A binder for this site on the large ribosomal subunit protein uL10 from Thermodesulfobacteriota has to cover a long, oily helical surface, rich in leucine, methionine and phenylalanine, while accommodating the charged side chains at its edges. Burying hydrocarbon is favorable, but taking a charge out of water is costly unless it finds a partner.

Target sequence: MLTRKQKEEIVQKLRKEFEEVPAVFVTTFRAMTAEESNELRKKLREKGARYQVVKNTLLRRASSGTPAEPLQEFIEGPTGVAICYEDPVEVAKVLVEFAKEHESLINRGGVLGGKPLEAASLEALAKVPPREVLMAQLLGLLQAPMAQFVQLMAAVPRNFLFALNAIKEKKAEEAA

The starting design is a 79-residue minibinder, two helices joined by a loop: DELEELAEEFLDKLDDMEKSGKKLQKAIKNFANASESNYYLEYLKALDKAADFLADLAAAIDVLKEIIEVLKEEEAEAQ

Folding the sequences together gives this model.
């Protein structure tokens, strides 16, 4: 049985975390065994996250007025939160995989960068590749259109390029 | 003259590309330097700037194709 002082300490700790962390994920648990709970906490700890079971009224108090306030729409039933200090993508992977293997955990959603993230979006977040892969994909999007542009420019006669430079210089003089 | 108007339009599209390209470059640098806790959010911002740049590039490509077509038509008529 928690005292009023102990409840206030929990709320203040959570508020501080909600002000500082990039992501908070909201879950519902049901009939979770001690073994399942220990395994979940271990996997989350390995990814720089802390799992906190908290009464819904305390969670609402702690999140109010913080960037994590949108998490309140996901609170349903016995609630635990994954407080993510490091990589939200890796934490999302743990939560999605754990929920697939264990009916005792239900992902409700979360908050990423102050914005609400529904459960379906959590599954998408879990599939996000590493930074290096995302960078390669981003640069790859530019490759074909830029190649087309360069090829078309090479097809342009030189005297037209001279005309373009003359127009550019004329515009620069008029703007002055 | 039709070519002069197209050339001026093309230069306007190049200016648009330069502006959106600078914004994309900044967004890519921010993504590359992002923390492990923030790189996905910076990636989404970079994607948004990439879409803007690609739209400007497509507009420039369209004008350039028209210029090439006009130049080909003028050459054919001169023969």
């Amino acid at each position: 049985m928690l005292t009023r002082k102990q409840k206030e300490e929990i709320v203040q700790k959570l508020r501080k975390e909600f002000e500082e962390v990039p992501a908070v994920f909201v879950t519902t648990f049901r009939a979770m065994t001690a073994e399942e709970s220990n395994e979940l906490r271990k996997k989350l700890r390995e990814k720089g996250a802390r799992y906190q079971v908290v009464k819904n009224t305390l969670l609402r108090r702690a999140s109010s007025g913080t960037p994590a306030e949108p998490l309140q729409e996901f609170i349903e039933g016995p609630t635990g939160v994954a407080i993510c200090y490091e990589d939200p993508v890796e934490v999302a992977k743990v939560l999605v995989e754990f929920a697939k293997e264990h009916e005792s955990l239900i992902n409700r959603g979360g908050v990423l960068g102050g914005k609400p993230l529904e459960a379906a979006s959590l599954e998408a977040l879990a599939k996000v590749p590493p930074r290096e892969v995302l960078m390669a994909q981003l640069l790859g999007l530019l490759q074909a259109p830029m190649a087309q542009f360069v090829q078309l420019m090479a097809a342009v006669p030189r005297n037209f390029l001279f005309a373009l430079n003359a127009i550019k210089e004329k515009k620069a003089e008029e703007a002055a | 003259d039709e070519l002069e108007e197209l050339a001026e339009e093309f230069l306007d599209k190049l200016d648009d590309m330069e502006k959106s390209g600078k914004k994309l470059q900044k967004a890519i640098k921010n993504f590359a330097n992002a923390s492990e806790s923030n790189y996905y959010l910076e990636y989404l911002k970079a994607l948004d700037k990439a879409a803007d740049f690609l739209a400007d590039l497509a507009a420039a490509i369209d004008v350039l194709k028209e210029i090439i077509e006009v130049l080909k038509e003028e050459e054919a008529e001169a023969q």

All structures and binding outcomes here are computer predictions, not laboratory measurements. Each mutant is made from the running best and compared with it, and every replacement is in the binder.

## Mutant 1: first and second helices

With L11W, A46L and L57V, the modelled interaction gets weaker. W11 keeps the leucine's contacts with target L164, I167 and K168 and adds a hydrogen bond to the L164 backbone. L46 reaches further onto target L138, while the shorter V57 loses target F149. The new contacts bring no net benefit, and the starting design remains the running best.

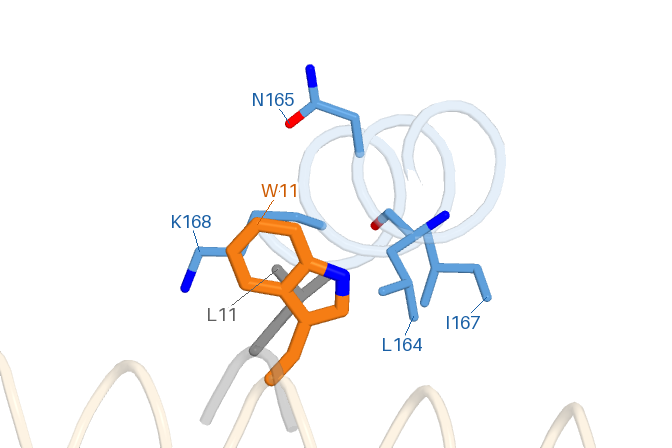
L11W beside target L164, I167 and K168, with the old side chain gray, the new one orange and target residues blue. Only one of the repeated predictions is pictured each time, with dashes for its possible hydrogen bonds; the text goes by what most predictions agree on, which may be fewer bonds.

## Mutant 2: along the second helix

Y40F, L41K and L64M together weaken the modelled interaction. Without its hydroxyl, binder residue 40 trades target L112 and L134 for V89. K41 also leaves target L112, whereas M64 keeps the leucine's partners. Uncovering the hydrophobic L112 is a plausible cost, and the mutant is dropped.

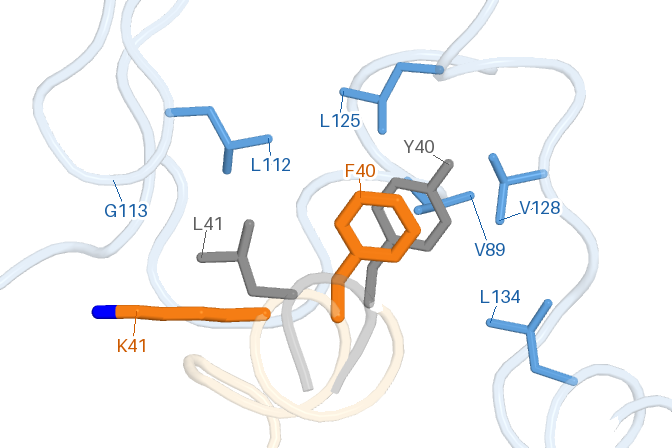
Y40F and L41K near target V89, L112, L125, V128 and L134.

## Mutant 3: the connecting loop

The modelled interaction gets stronger with E36S and S37A. Binder residue 36 gives up its salt bridge to target R131, and A37 rests on target E86 as the serine did. Nearby, binder Y39 gains a hydrogen bond to target D87, and Y40 reaches target V89. Removing a negative charge beside the acidic E86 and D87 may let this region settle closer. Both replacements enter the running best.

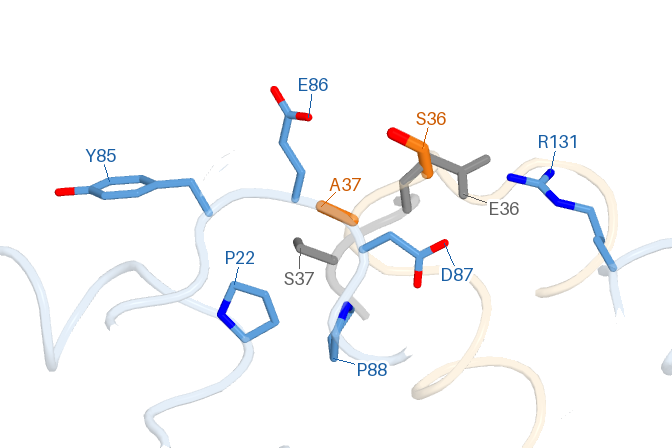
E36S and S37A with target E86, D87, P88 and R131.

## Mutant 4: helices and loop

A7G, N38Y and A78S make the modelled interaction stronger. In the loop, N38 only brushed target P22, whereas Y38 lies against it and hydrogen-bonds to the backbone of target E20. G7 loosens contact with target F160, and residue 78 stays clear of the target. The tyrosine, with a ring well suited to lying on proline, is the likeliest contributor, though it is not tested alone. All three are carried forward.

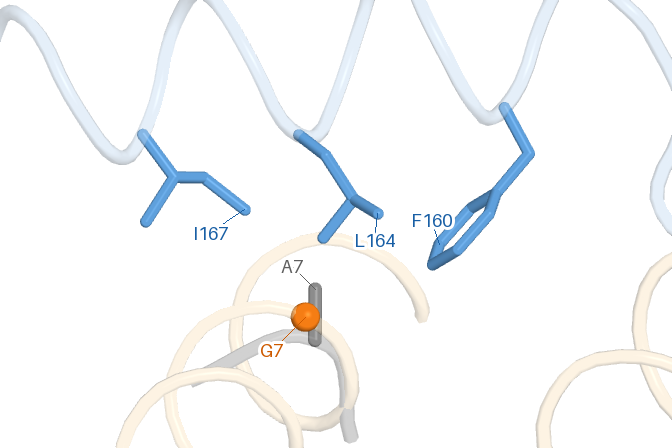
A7G opposite target F160, L164 and I167.

## Mutant 5: where the loop meets the second helix

Combining S36A and Y39Q leaves the modelled interaction weaker. Residue 36 touches the target only lightly either way. Y39 had bonded to target D87 while lying against R131 and L134; Q39 bonds to R131 but leaves the other two, and binder Y40 also loses L134. A flexible amide seems a poor stand-in for the ring, and neither change is kept.

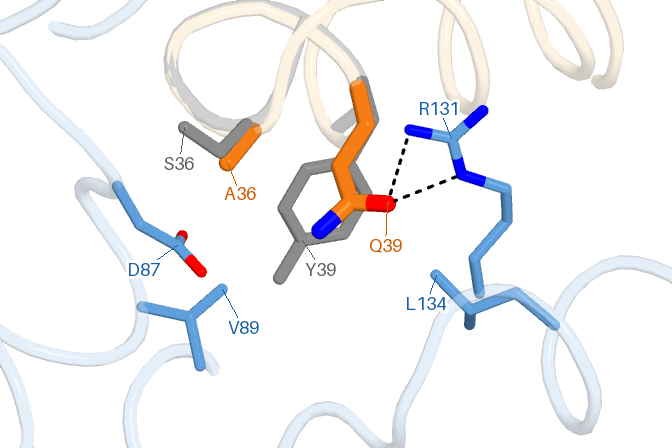
S36A and Y39Q near target D87, R131 and L134.

## Mutant 6: three phenylalanines

The modelled interaction becomes much weaker under F10M, F31Y and F53L. M10 loses target M153, and L53 loses target M146. Y31 hydrogen-bonds to target R131 but lets go of L134, as does binder Y39. Hydrophobic contact thins all along the interface, which probably outweighs the added polar bonds. The running best stands.

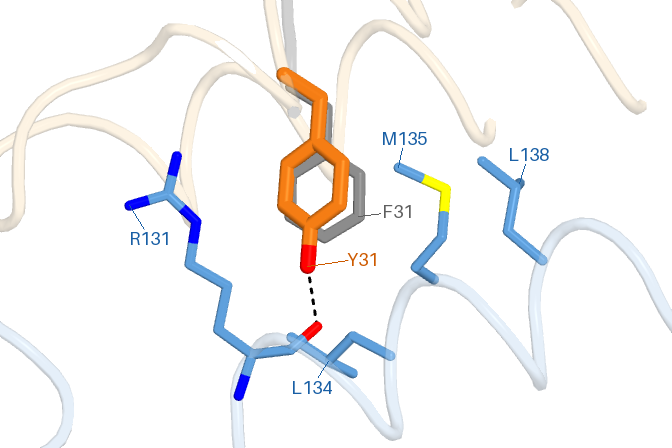
F31Y among target R131, L134, M135 and L138.

## Mutant 7: three leucines

L3R, L14Q and L71I leave the modelled interaction essentially unchanged. R3 only grazes target F160, which the leucine lay against, and Q14 withdraws from target F149. I71 still covers target P157 and F160. Positions 3 and 14 appear to tolerate polar residues, perhaps because other binder side chains cover the same rings. Nothing is adopted.

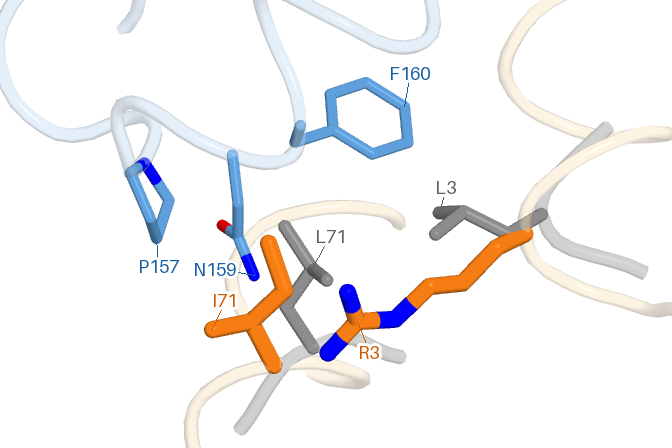
L3R and L71I around target P157, N159 and F160.

## Mutant 8: aliphatic residues of the second helix

With L57V and I68L, the modelled interaction holds about level. V57 keeps target P145 but loses M146 and F149, while L68 extends from target L152 onto A155 and V156. Loss and gain may cancel, or both may be minor. The running best is retained, and the result cautions against blaming L57V alone for mutant 1.

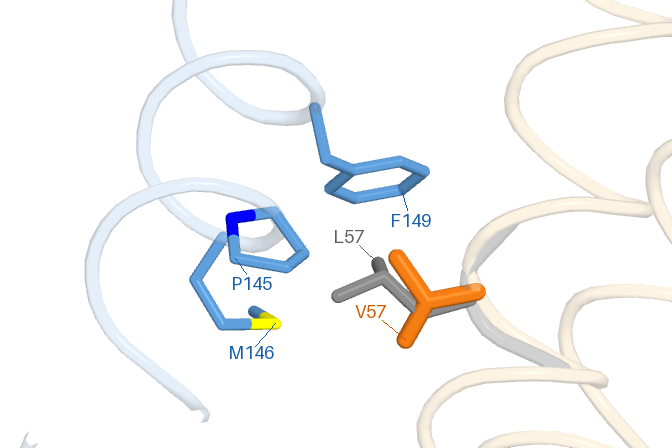
L57V facing target P145, M146 and F149.

## Mutant 9: positions 11, 37 and 39

L11V, A37Y and Y39Q weaken the modelled interaction sharply. V11 still touches target I167 and K168. The bulky Y37 reaches target P22, while binder Y38 loses both P22 and its bond to target E20, suggesting that the rings compete for space. Q39 again gives up target D87 and L134. The mutant is discarded.

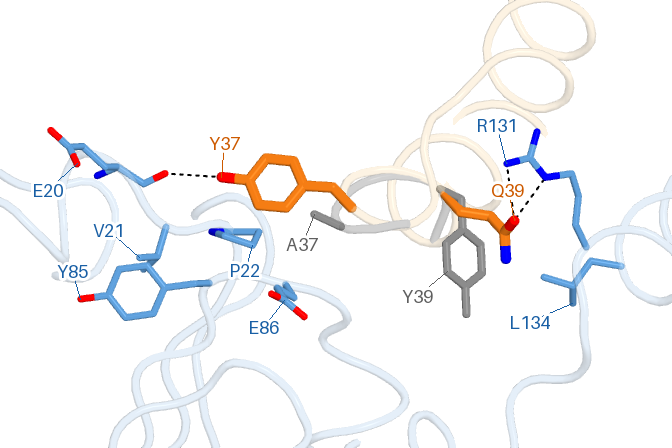
A37Y and Y39Q near target E20, P22, E86, R131 and L134.

## Mutant 10: loop and second helix

A much weaker modelled interaction follows A34G and I61F. G34 keeps the backbone bond to target R131, and F61 meets the same target Q148, F149 and L152 as the isoleucine. Yet binder Y38 and Y39 lose their bonds to target E20 and D87, with Y39 turning to the P129 backbone. A looser loop or a crowding ring could be responsible; the contacts cannot say which. Neither is kept.

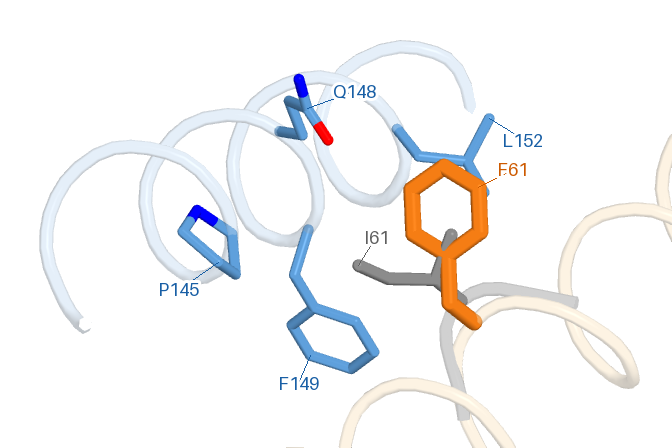
I61F against target Q148, F149 and L152.

## Mutant 11: larger rings

G7Y, I28F and Y39W give a weaker modelled interaction. Y7 spreads over target F160, A163, L164 and I167, and F28 adds target L139. W39 preserves the tyrosine's partners, including the bond to target D87, and adds V89. However, binder L3 loses target F160 and binder F31 loses target L134, so the added bulk may displace existing packing. The running best stays.

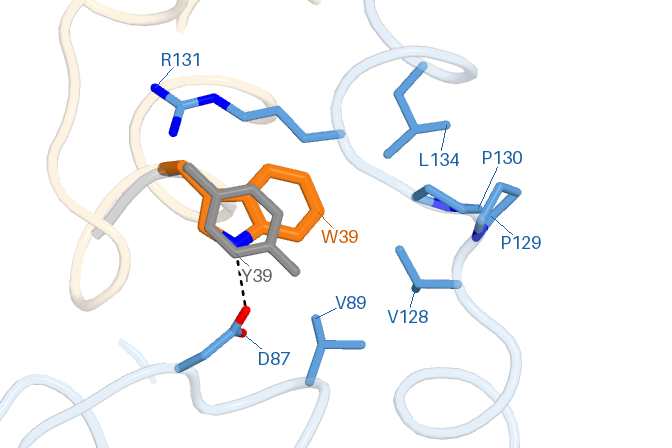
Y39W with target D87, V89, R131 and L134.

## Mutant 12: positions 10 and 39

The modelled interaction weakens with F10Y and Y39V. Y10 retains target F149 and L164 but loses M153, possibly because its hydroxyl suits this oily patch poorly. V39 touches only target R131 and has no side-chain donor for D87, and binder Y40 slips off target L134. Both replacements are set aside.

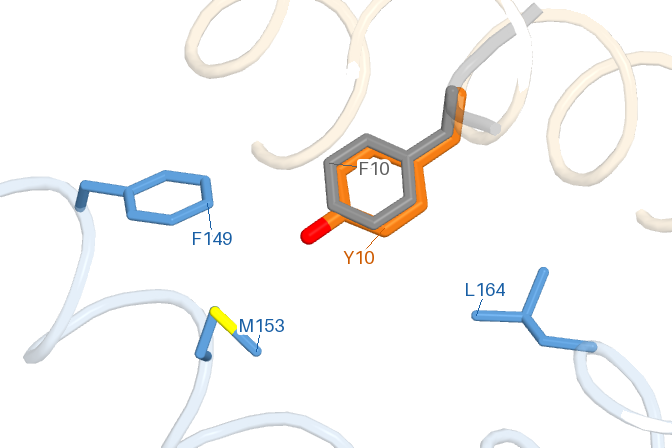
F10Y beside target F149, M153 and L164.

## Mutant 13: positions 28 and 41

Pairing I28Y with L41V makes the modelled interaction weaker. Y28 adds target L139 to M135 and L138, as F28 did, but brings a hydroxyl to a nonpolar surface. The shorter V41 keeps target L112 and G113 and loses P22. Either could account for the decline, and neither goes forward.

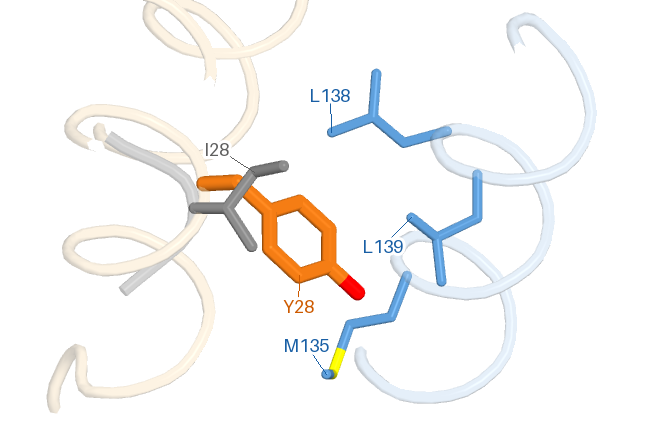
I28Y near target M135, L138 and L139.

## Mutant 14: positions 10, 39 and 57

For F10L, Y39M and L57V, the modelled interaction is weaker. L10 leaves target F149 and M153 and hardly reaches L164. M39 preserves contact with target R131 and L134 but loses D87, while V57 again loses target M146 and F149. Hydrophobic character without the original reach and shape seems insufficient, and the running best is unchanged.

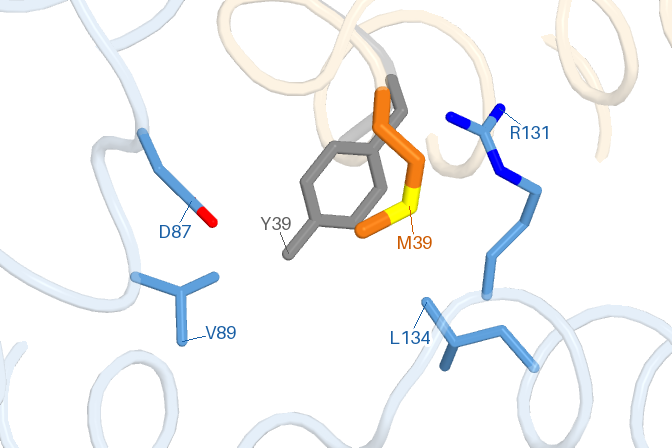
Y39M with target D87, R131 and L134.

## Mutant 15: either side of the loop

F31E and Y39N leave the modelled interaction far weaker. E31 forms a salt bridge with target R131, and N39 hydrogen-bonds to it. Both abandon target L134, however, and N39 also loses D87. Polar bonds to the arginine apparently cannot make up for the rings, so the mutant is not kept.

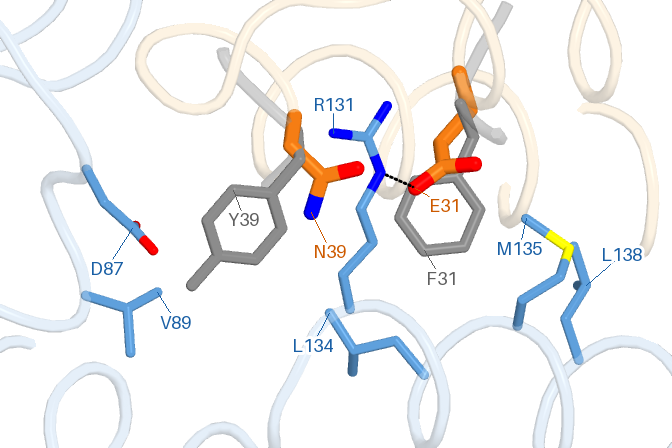
F31E and Y39N around target D87, R131, L134 and M135.

## The resulting design

The overall best is mutant 4, which carries A7G, E36S, S37A, N38Y and A78S. Its modelled interaction is much stronger than the starting design's, and its interface is predicted with confidence.

Final sequence: DELEELGEEFLDKLDDMEKSGKKLQKAIKNFANASSAYYYLEYLKALDKAADFLADLAAAIDVLKEIIEVLKEEEAESQ

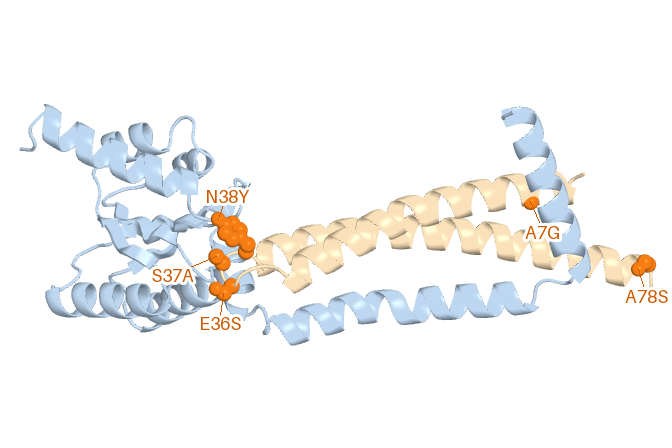
The final complex, with the target pale blue, the binder pale orange and side chains that differ from the start as orange spheres.

## What this target favors

Every mutant combines replacements, so preferences at single positions are inferences. The predictions favor a continuous hydrophobic face: binder F10 on target F149, M153 and L164, I28 and F31 around target M135, and F53, L54, L57, I61 and L64 along the stretch from target L142 to M153. Every alternative tried at position 10 loses M153, while positions 3, 14, 57, 68 and 71 appear more forgiving.

Around the loop, the predictions favor small, uncharged residues at 36 and 37 near target E86 and D87, followed by tyrosines. Binder Y38 reaches target E20 and P22, Y39 links target D87 with R131 and L134, and Y40 joins L41 in covering target L112. No mutant that replaces Y39 matches the running best.

The predictions argue against trading contact with target L134 for polar bonds to R131, and against adding large rings at binder positions 28, 37 or 61. Here, additional contacts often come with a weaker modelled interaction when existing ones are lost.